The surface this nanobody covers on TonB from Chromatiaceae is largely a proline-rich loop, with arginines at one end and a small nonpolar patch alongside. In the starting model, the binder's CDR2 faces the arginines while its CDR3 and framework lie along the rest of the loop.

Target sequence: MHAGTTPSKRTESRTEQTGVDRPARPIAGNPPPRYPRRARRQGVEGRVLIRVVVGADGRVGATTLIESSGHRLLDDAALRAVARWRFAPAWQAGRAVAAQLTVPVIFRLESG

Starting nanobody: QVQLVESGGGLVQAGGSLRLSCAASGIIHDIEAMGWYRQAPGKERELVAGIFFDDGTYYYADSVKGRFTISRDNAKNTVYLQMNSLKPEDTAVYYCAAGSPEDPFDNYWGQGTQVTVSS

Folding the sequences together gives this model.
């Protein structure tokens, strides 16, 4: 079986999952990582990419840093937060299945 | 900016039912999912149920599966949580959350509604 998808444009998707009918995806209301106080004070921003294994129960298993933001404080905050997130699991042939996906975590300082 | 207003909480005897509502208003076009969370005194906030707007996919915490039902009224941008067979351990402040799952810093929260289940 081949279950590939066309590569997503950067602005349209942060994850691709092949061979599934419905991909795993994070739920609404997952708490954001705490913006590290020192990083916020210094105006540090960045994006962390984390590979996440999501079980059939929607819980996070293994996490792997795929792309560092360039700042360890942001990377660590993102890894700690994502490890506690919940996902809707992937589905294949009418059953929830384990899958992995890459999750971007973006640290952006906004007005206010 | 999005505002979420929960309603429907209250005091109920064990075995009873309540229906919670969460209405979203404001600039809601970026809301892609909504969910219910709860927090009992001295405990961390935990997921209860949620729904994705694009395909209607829903999810439940194991502790409420079979007892709670989430639903959505697309015309009103409102999600509901029907809570049946309530137990004292369901006592908590219930919060509605909404946002884009792709941006965890862009979540909105209601102020919460108290649910108290007496034995």
């Amino acid at each position: 079986m081949h279950a590939g998808t066309t590569p997503s444009k950067r602005t349209e998707s942060r994850t691709e999952q092949t061979g599934v009918d419905r991909p795993a995806r994070p739920i609404a209301g997952n708490p954001p990582p705490r913006y590290p106080r020192r990083a916020r004070r210094q105006g540090v921003e960045g994006r962390v990419l984390i590979r996440v294994v999501v079980g059939a129960d929607g819980r996070v298993g293994a996490t792997t840093l795929i792309e560092s933001s360039g700042h360890r404080l942001l990377d660590d905050a993102a890894l700690r937060a994502v490890a506690r997130w919940r996902f809707a699991p992937a589905w294949q042939a009418g059953r929830a299945v384990a899958a992995q996906l890459t999750v971007p975590v973006i640290f952006r300082l906004e007005s206010g | 900016q999005v505002q979420l207003v929960e309603s429907g909480g209250g005091l109920v005897q064990a075995g009873g039912s309540l229906r919670l509502s969460c209405a979203a208003s404001g600039i809601i076009h970026d809301i892609e999912a909504m969910g219910w969370y709860r927090q009992a005194p001295g405990k961390e906030r935990e997921l209860v149920a949620g729904i994705f707007f694009d395909d209607g996919t829903y999810y439940y915490a194991d502790s409420v599966k079979g007892r709670f039902t989430i639903s959505r009224d697309n015309a009103k941008n409102t999600v509901y949580l029907q809570m049946n067979s309530l137990k004292p351990e369901d006592t908590a402040v219930y919060y509605c959350a909404a946002g884009s799952p792709e941006d965890p810093f862009d979540n909105y929260w209601g102020q919460g509604t108290q649910v108290t289940v007496s034995s």

Numbering runs sequentially along each chain and follows no antibody scheme. All structures and all shifts in binding described here are computed, and none has been checked by experiment. Each trial mutates the parent sequence, meaning the best design so far.

Trial 1 combines G35P, Y59M and D103E. In the binder, G35 grazes target A28, Y59 rests on target I27 and A88, and D103 has no stable partner. Predicted affinity is much lower. P35 and M59 both touch target I27, but the binder shifts and other contacts with target R22, P26 and I27 disappear. The local gains may cost a better overall fit.

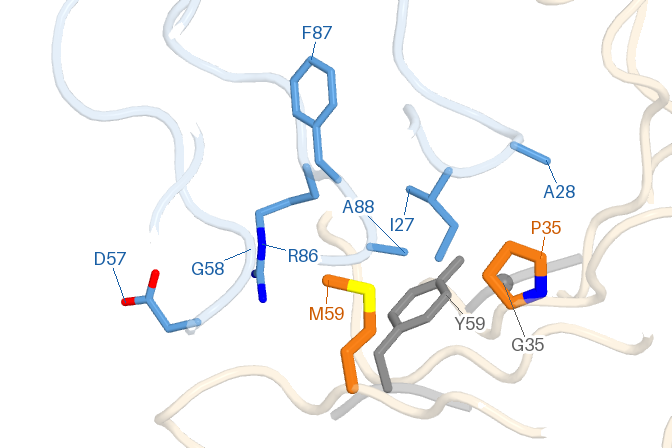
Y59M and G35P near target I27, A28, R86, F87 and A88, with old side chains gray, new ones orange and target residues blue. These views use one predicted model apiece and draw its polar contacts as dashes; only those that persist from model to model count as bonds in the text.

Trial 2 makes D55R and F105L. Binder D55 forms a salt bridge with target R25, and F105 lies against target P32, P33 and F107. The pair is predicted to impair binding severely, and no reliable pose emerges. Placing a positive charge beside an arginine is a plausible cause.

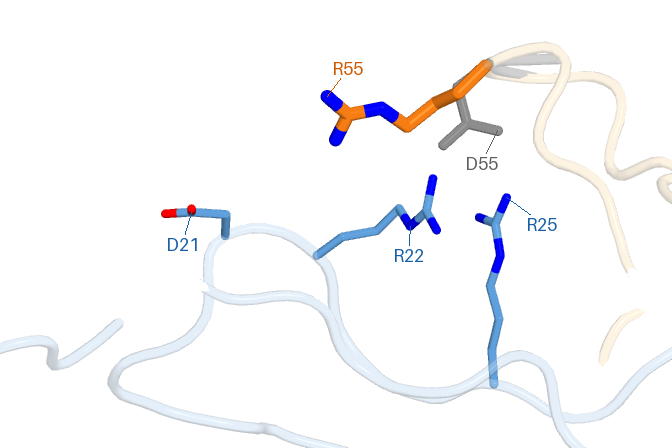
D55R overlaid on the parent pose, near target D21, R22 and R25.

Trial 3 pairs A33V, at a residue that brushes target A28, with D55Q at the bridge to target R25. This is computed to be strongly unfavorable, leaving the binder's placement uncertain. Glutamine can hydrogen bond but lacks the charge that probably holds the arginine.

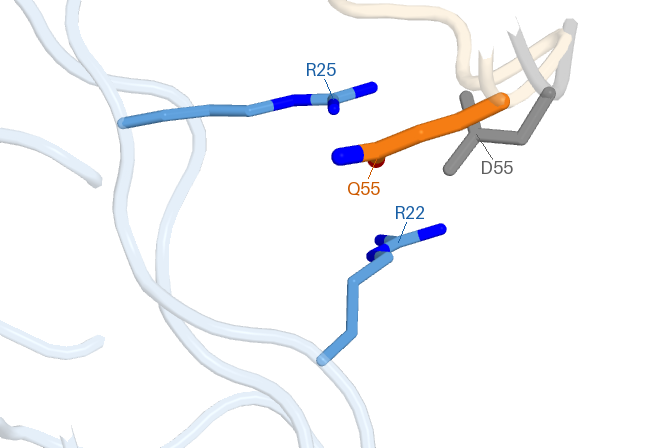
D55Q overlaid on the parent pose, near target R22 and R25.

Trial 4 introduces F52L, Y59S and N107H. Binder F52 covers target R25, P26 and A88, Y59 meets target I27 and A88, and N107 hydrogen bonds to the backbone of target N30. The set is expected to hurt badly, and the model finds no convincing complex. Removing two aromatic rings may leave too little packing.

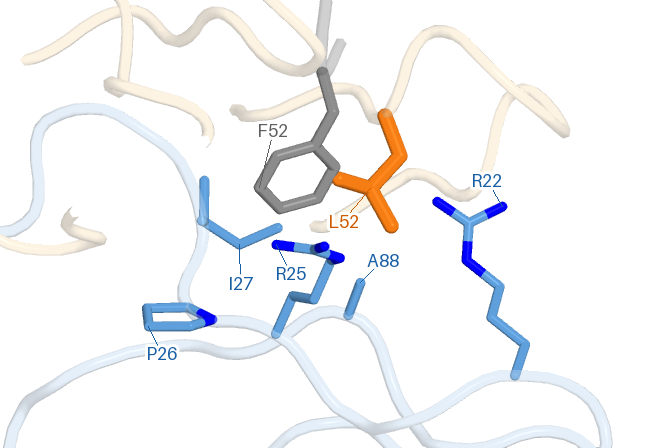
F52L beside target R25, P26, I27 and A88.

Trial 5 applies F52I, D54P and D55Q to three binder residues that contact target R25, the ring by packing and the aspartates by charge. The result is predicted to be very harmful, with no dependable pose. The arginine presumably loses both kinds of support.

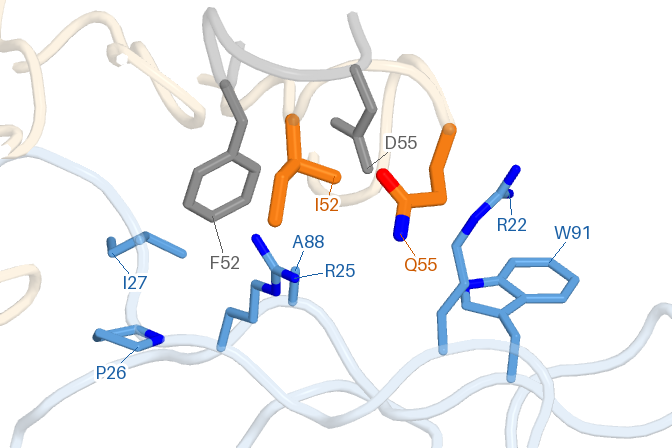
F52I and D55Q with target R22, R25, P26 and A88.

Trial 6 brings together A33V, T57V and F105G. Binder A33 skims target A28, T57 leans on target R22, and F105 sits on target P32, P33 and F107. Predicted affinity is higher, and this becomes the parent sequence. V33 packs against target I27 and A28, V57 has no lasting contact, and G105 only skirts the loop. The binder settles differently: D55 adds a bridge to target R22, and Y58 takes over from Y59 on target I27. Dropping the large ring may permit this move, though no mutation is isolated. Since A33V appears here too, D55Q looks the likelier liability in trial 3.

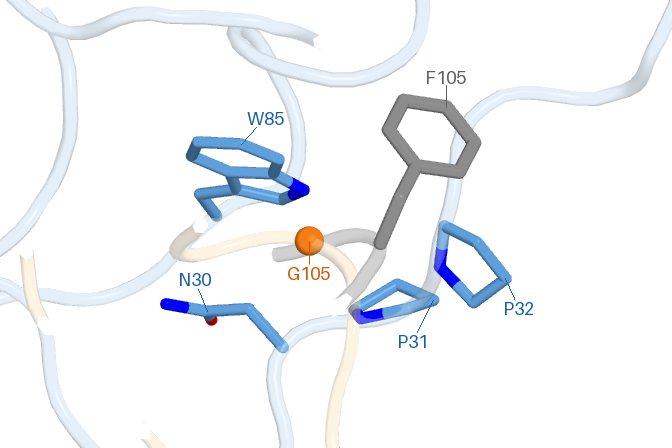
F105G near target N30, P31, P32 and W85, with the old binder overlaid on the new pose.

Trial 7 tests F52W, Y58F and G105P. Binder F52 now rests on target R25 and A88, Y58 on target I27 and A88, and G105 lightly on the proline-rich loop. The combination is computed to be highly unfavorable, and no clear pose forms. A larger ring or a stiffer CDR3 might not fit.

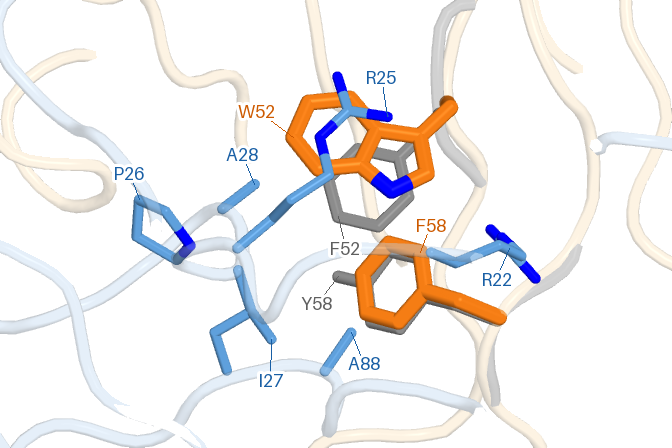
F52W and Y58F overlaid on the parent pose, near target R25, I27 and A88.

Trial 8 makes F52L, D54V and D55N, changing the ring on target R25, both aspartates that pair with it, and D55's bridge to target R22. Predicted affinity falls sharply and the pose is unresolved. Neutralizing both acids probably leaves these arginines without a partner.

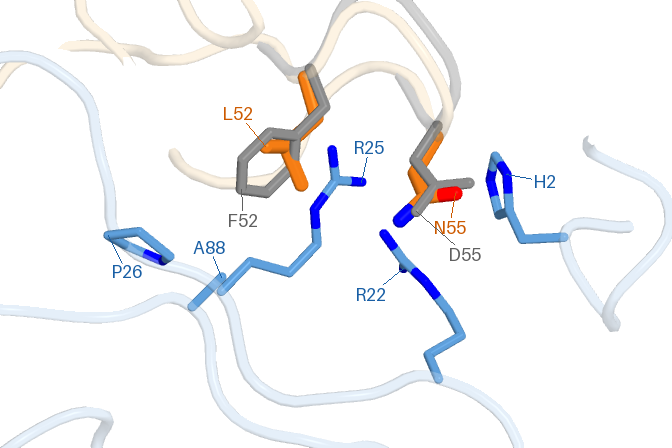
D55N and F52L overlaid on the parent pose, near target R22, R25 and A88.

Trial 9 combines F52Y, G56R and G105L. Binder F52 touches target R25 and A88, G56 has no regular contact, and G105 grazes the loop. These mutations are expected to hurt greatly, with no trustworthy placement. Added bulk, or positive charge near the target's arginines, could be responsible.

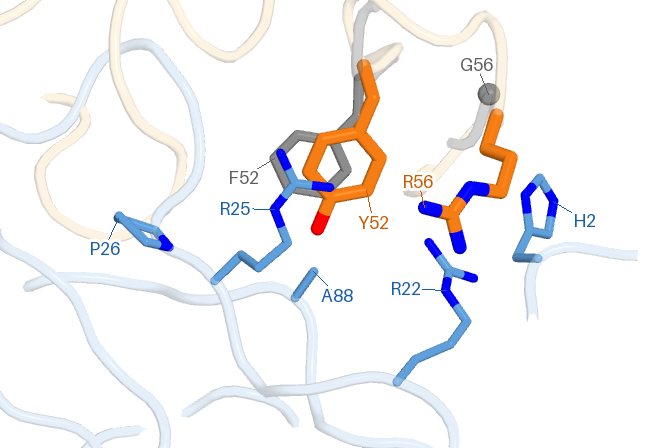
F52Y and G56R overlaid on the parent pose, near target R22, R25 and A88.

Trial 10 introduces G35F, D54H and P101H. Binder G35 just reaches target A28, D54 bridges to target R25, and P101 brushes target P26 and P104. They are predicted to impair binding heavily, and the complex is poorly defined. All three replacements are larger, so crowding is possible.

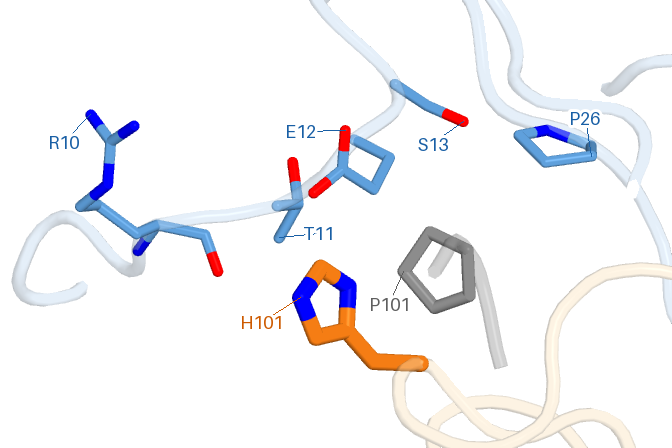
P101H overlaid on the parent pose, near target R10 through S13 and P26.

Trial 11 makes F52L and D54E, both at contacts with target R25. Predicted affinity is far lower. L52 keeps target A88 but trades target R25 for R22, E54 finds no steady partner, and binder D103 loses a bridge to target R108. Keeping an acid at position 54 evidently does not guarantee its salt bridge.

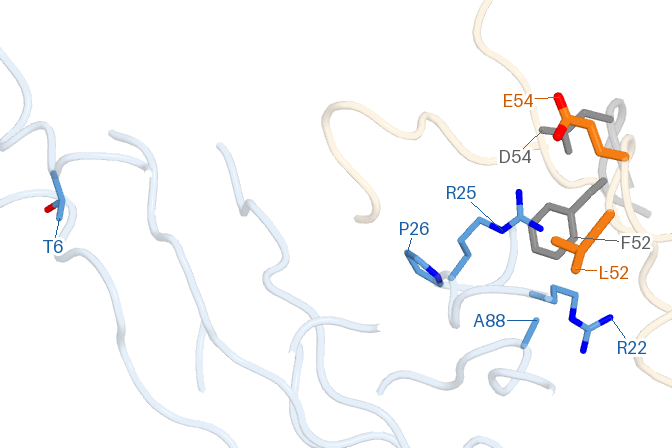
F52L and D54E near target R22, R25, P26 and A88.

Trial 12 pairs D55N, at the bridges to target R22 and R25, with Y58F, at the contact with target I27 and A88. The pair is predicted to be very harmful, and no firm pose results. Both mutations nearly preserve shape, which points to the lost charge or the lost hydroxyl.

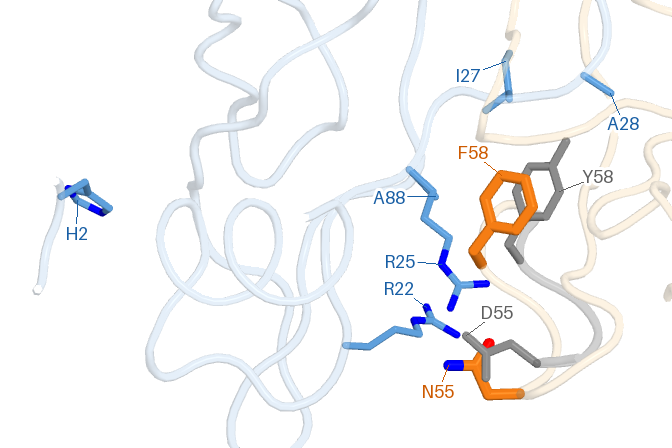
Y58F and D55N with target R22, R25, I27 and A88.

Trial 13 applies F52Y and D55V to the ring on target R25 and A88 and the acid between target R22 and R25. This is computed to be strongly unfavorable, again without a credible pose. Valine cannot form salt bridges, although the added hydroxyl may also matter.

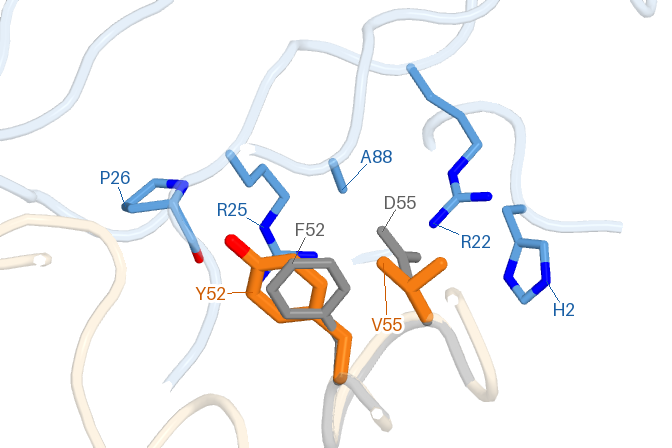
F52Y and D55V overlaid on the parent pose, near target R22, R25 and A88.

Trial 14 makes D103A and N107I in CDR3. Binder D103 touches target I106 and pairs with target R108, while N107 hydrogen bonds to the backbone of target G29 and N30. The change is expected to hurt considerably. The pose shifts, A103 has no stable contact, and I107 merely rests on target G29. Nonpolar side chains cannot replace those polar links, which likely explains the drop.

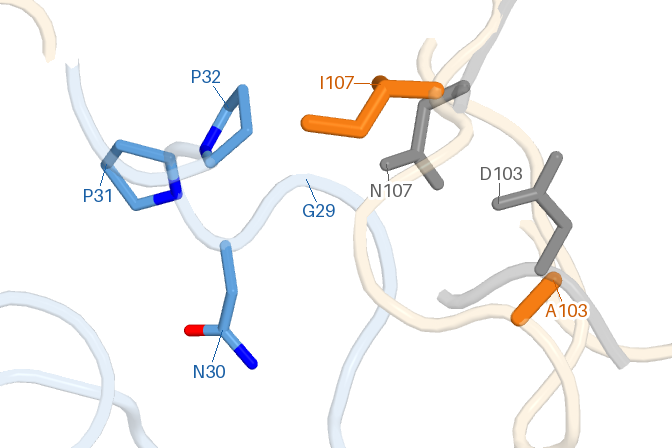
N107I and D103A near target G29 through P32, with the old binder overlaid on the new pose.

Trial 15 tests Y58Q and G99L. Binder Y58 lies on target I27 and A88, and G99 grazes target A28. Predicted affinity drops steeply. Q58 loses its packing, L99 presses on target P26 and A28, and the shifted binder gives up bridges to target R22 and R108. The leucine may be wedging the surfaces apart.

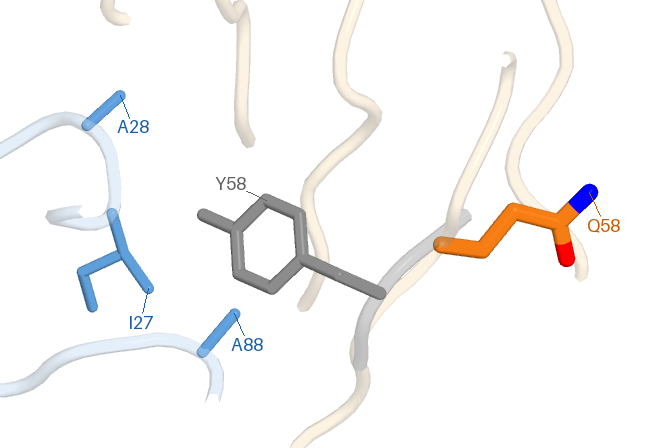
Y58Q beside target I27, A28 and A88.

Trial 16 combines D54G and D106K. Binder D54 bridges to target R25, and D106 lies at the edge of target R108. The pair is predicted to improve binding and becomes the parent sequence. G54 has no steady contact, and K106 sits near the like charge of target R108, so neither explains the gain directly. The pose shifts: binder L47 and Y59 regain target I27 as Y58 leaves it, and V57 reaches target R22. Glycine's flexibility may allow this, where the other replacements at position 54 would not.

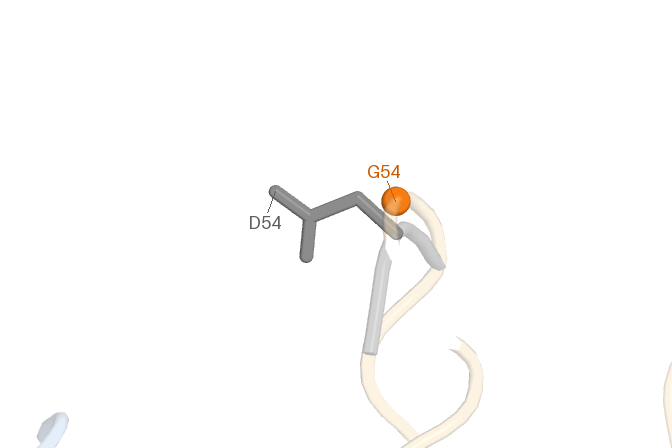
D54G with the old binder overlaid on the new pose, and no target residue near enough to draw.

Trial 17 makes F53I and G99A. Binder F53 has no consistent contact, and G99 lightly touches target A28. This is computed to be favorable, and both mutations are kept. Contacts at the two positions stay the same, while binder K106 gains a salt bridge with target E110. The benefit may be indirect, and it cannot be assigned to either mutation.

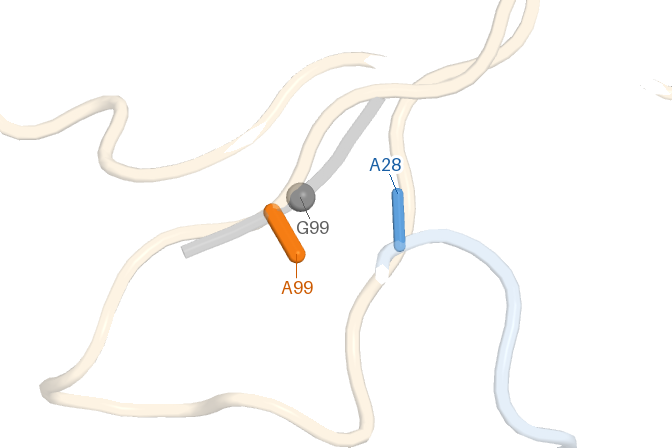
G99A beside target A28.

The best design overall is that of trial 17, carrying A33V, F53I, D54G, T57V, G99A, F105G and D106K. Its predicted affinity is far above that of the start, and its modelled interface is confident. In it, binder G56, Y58, Y59, Y60 and K65 also engage the target's N-terminal segment, partly through backbone hydrogen bonds.

Final sequence: QVQLVESGGGLVQAGGSLRLSCAASGIIHDIEVMGWYRQAPGKERELVAGIFIGDGVYYYADSVKGRFTISRDNAKNTVYLQMNSLKPEDTAVYYCAAASPEDPGKNYWGQGTQVTVSS

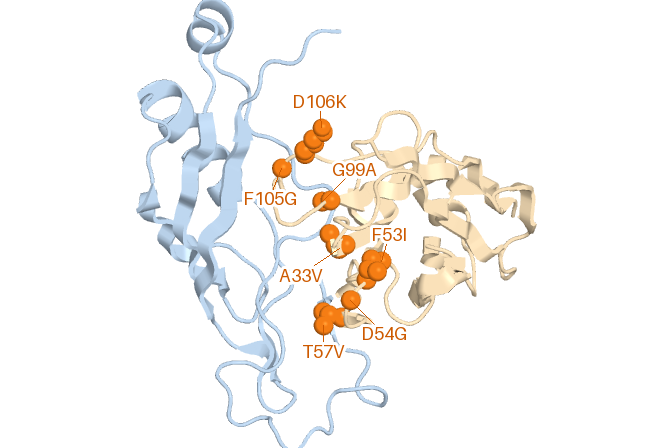
The final complex, with the target pale blue, the binder pale orange and side chains that differ from the start as orange spheres.

For this target, the predictions favor an aspartate at binder position 55 to meet target R22 and R25, and a phenylalanine at 52 against target R25 and A88. Every variant replacing either fares much worse, although always alongside other mutations. Target I27 and A28 suit the nonpolar packing of binder V33, Y37, L47 and Y59, while the backbone of target G29 and N30 suits the amide of binder N107. Binder P104 packs against target P26 and W85, D103 rests on target I106, and K106 supplies a charge partner for target E110.

The predictions also favor small residues at binder positions 35, 54, 99 and 105, and retaining the tyrosine at 58. They argue against adding positive charge to CDR2, removing the polar groups at 103 and 107, or adding bulk near target A28, where new contacts can come at the expense of the overall fit.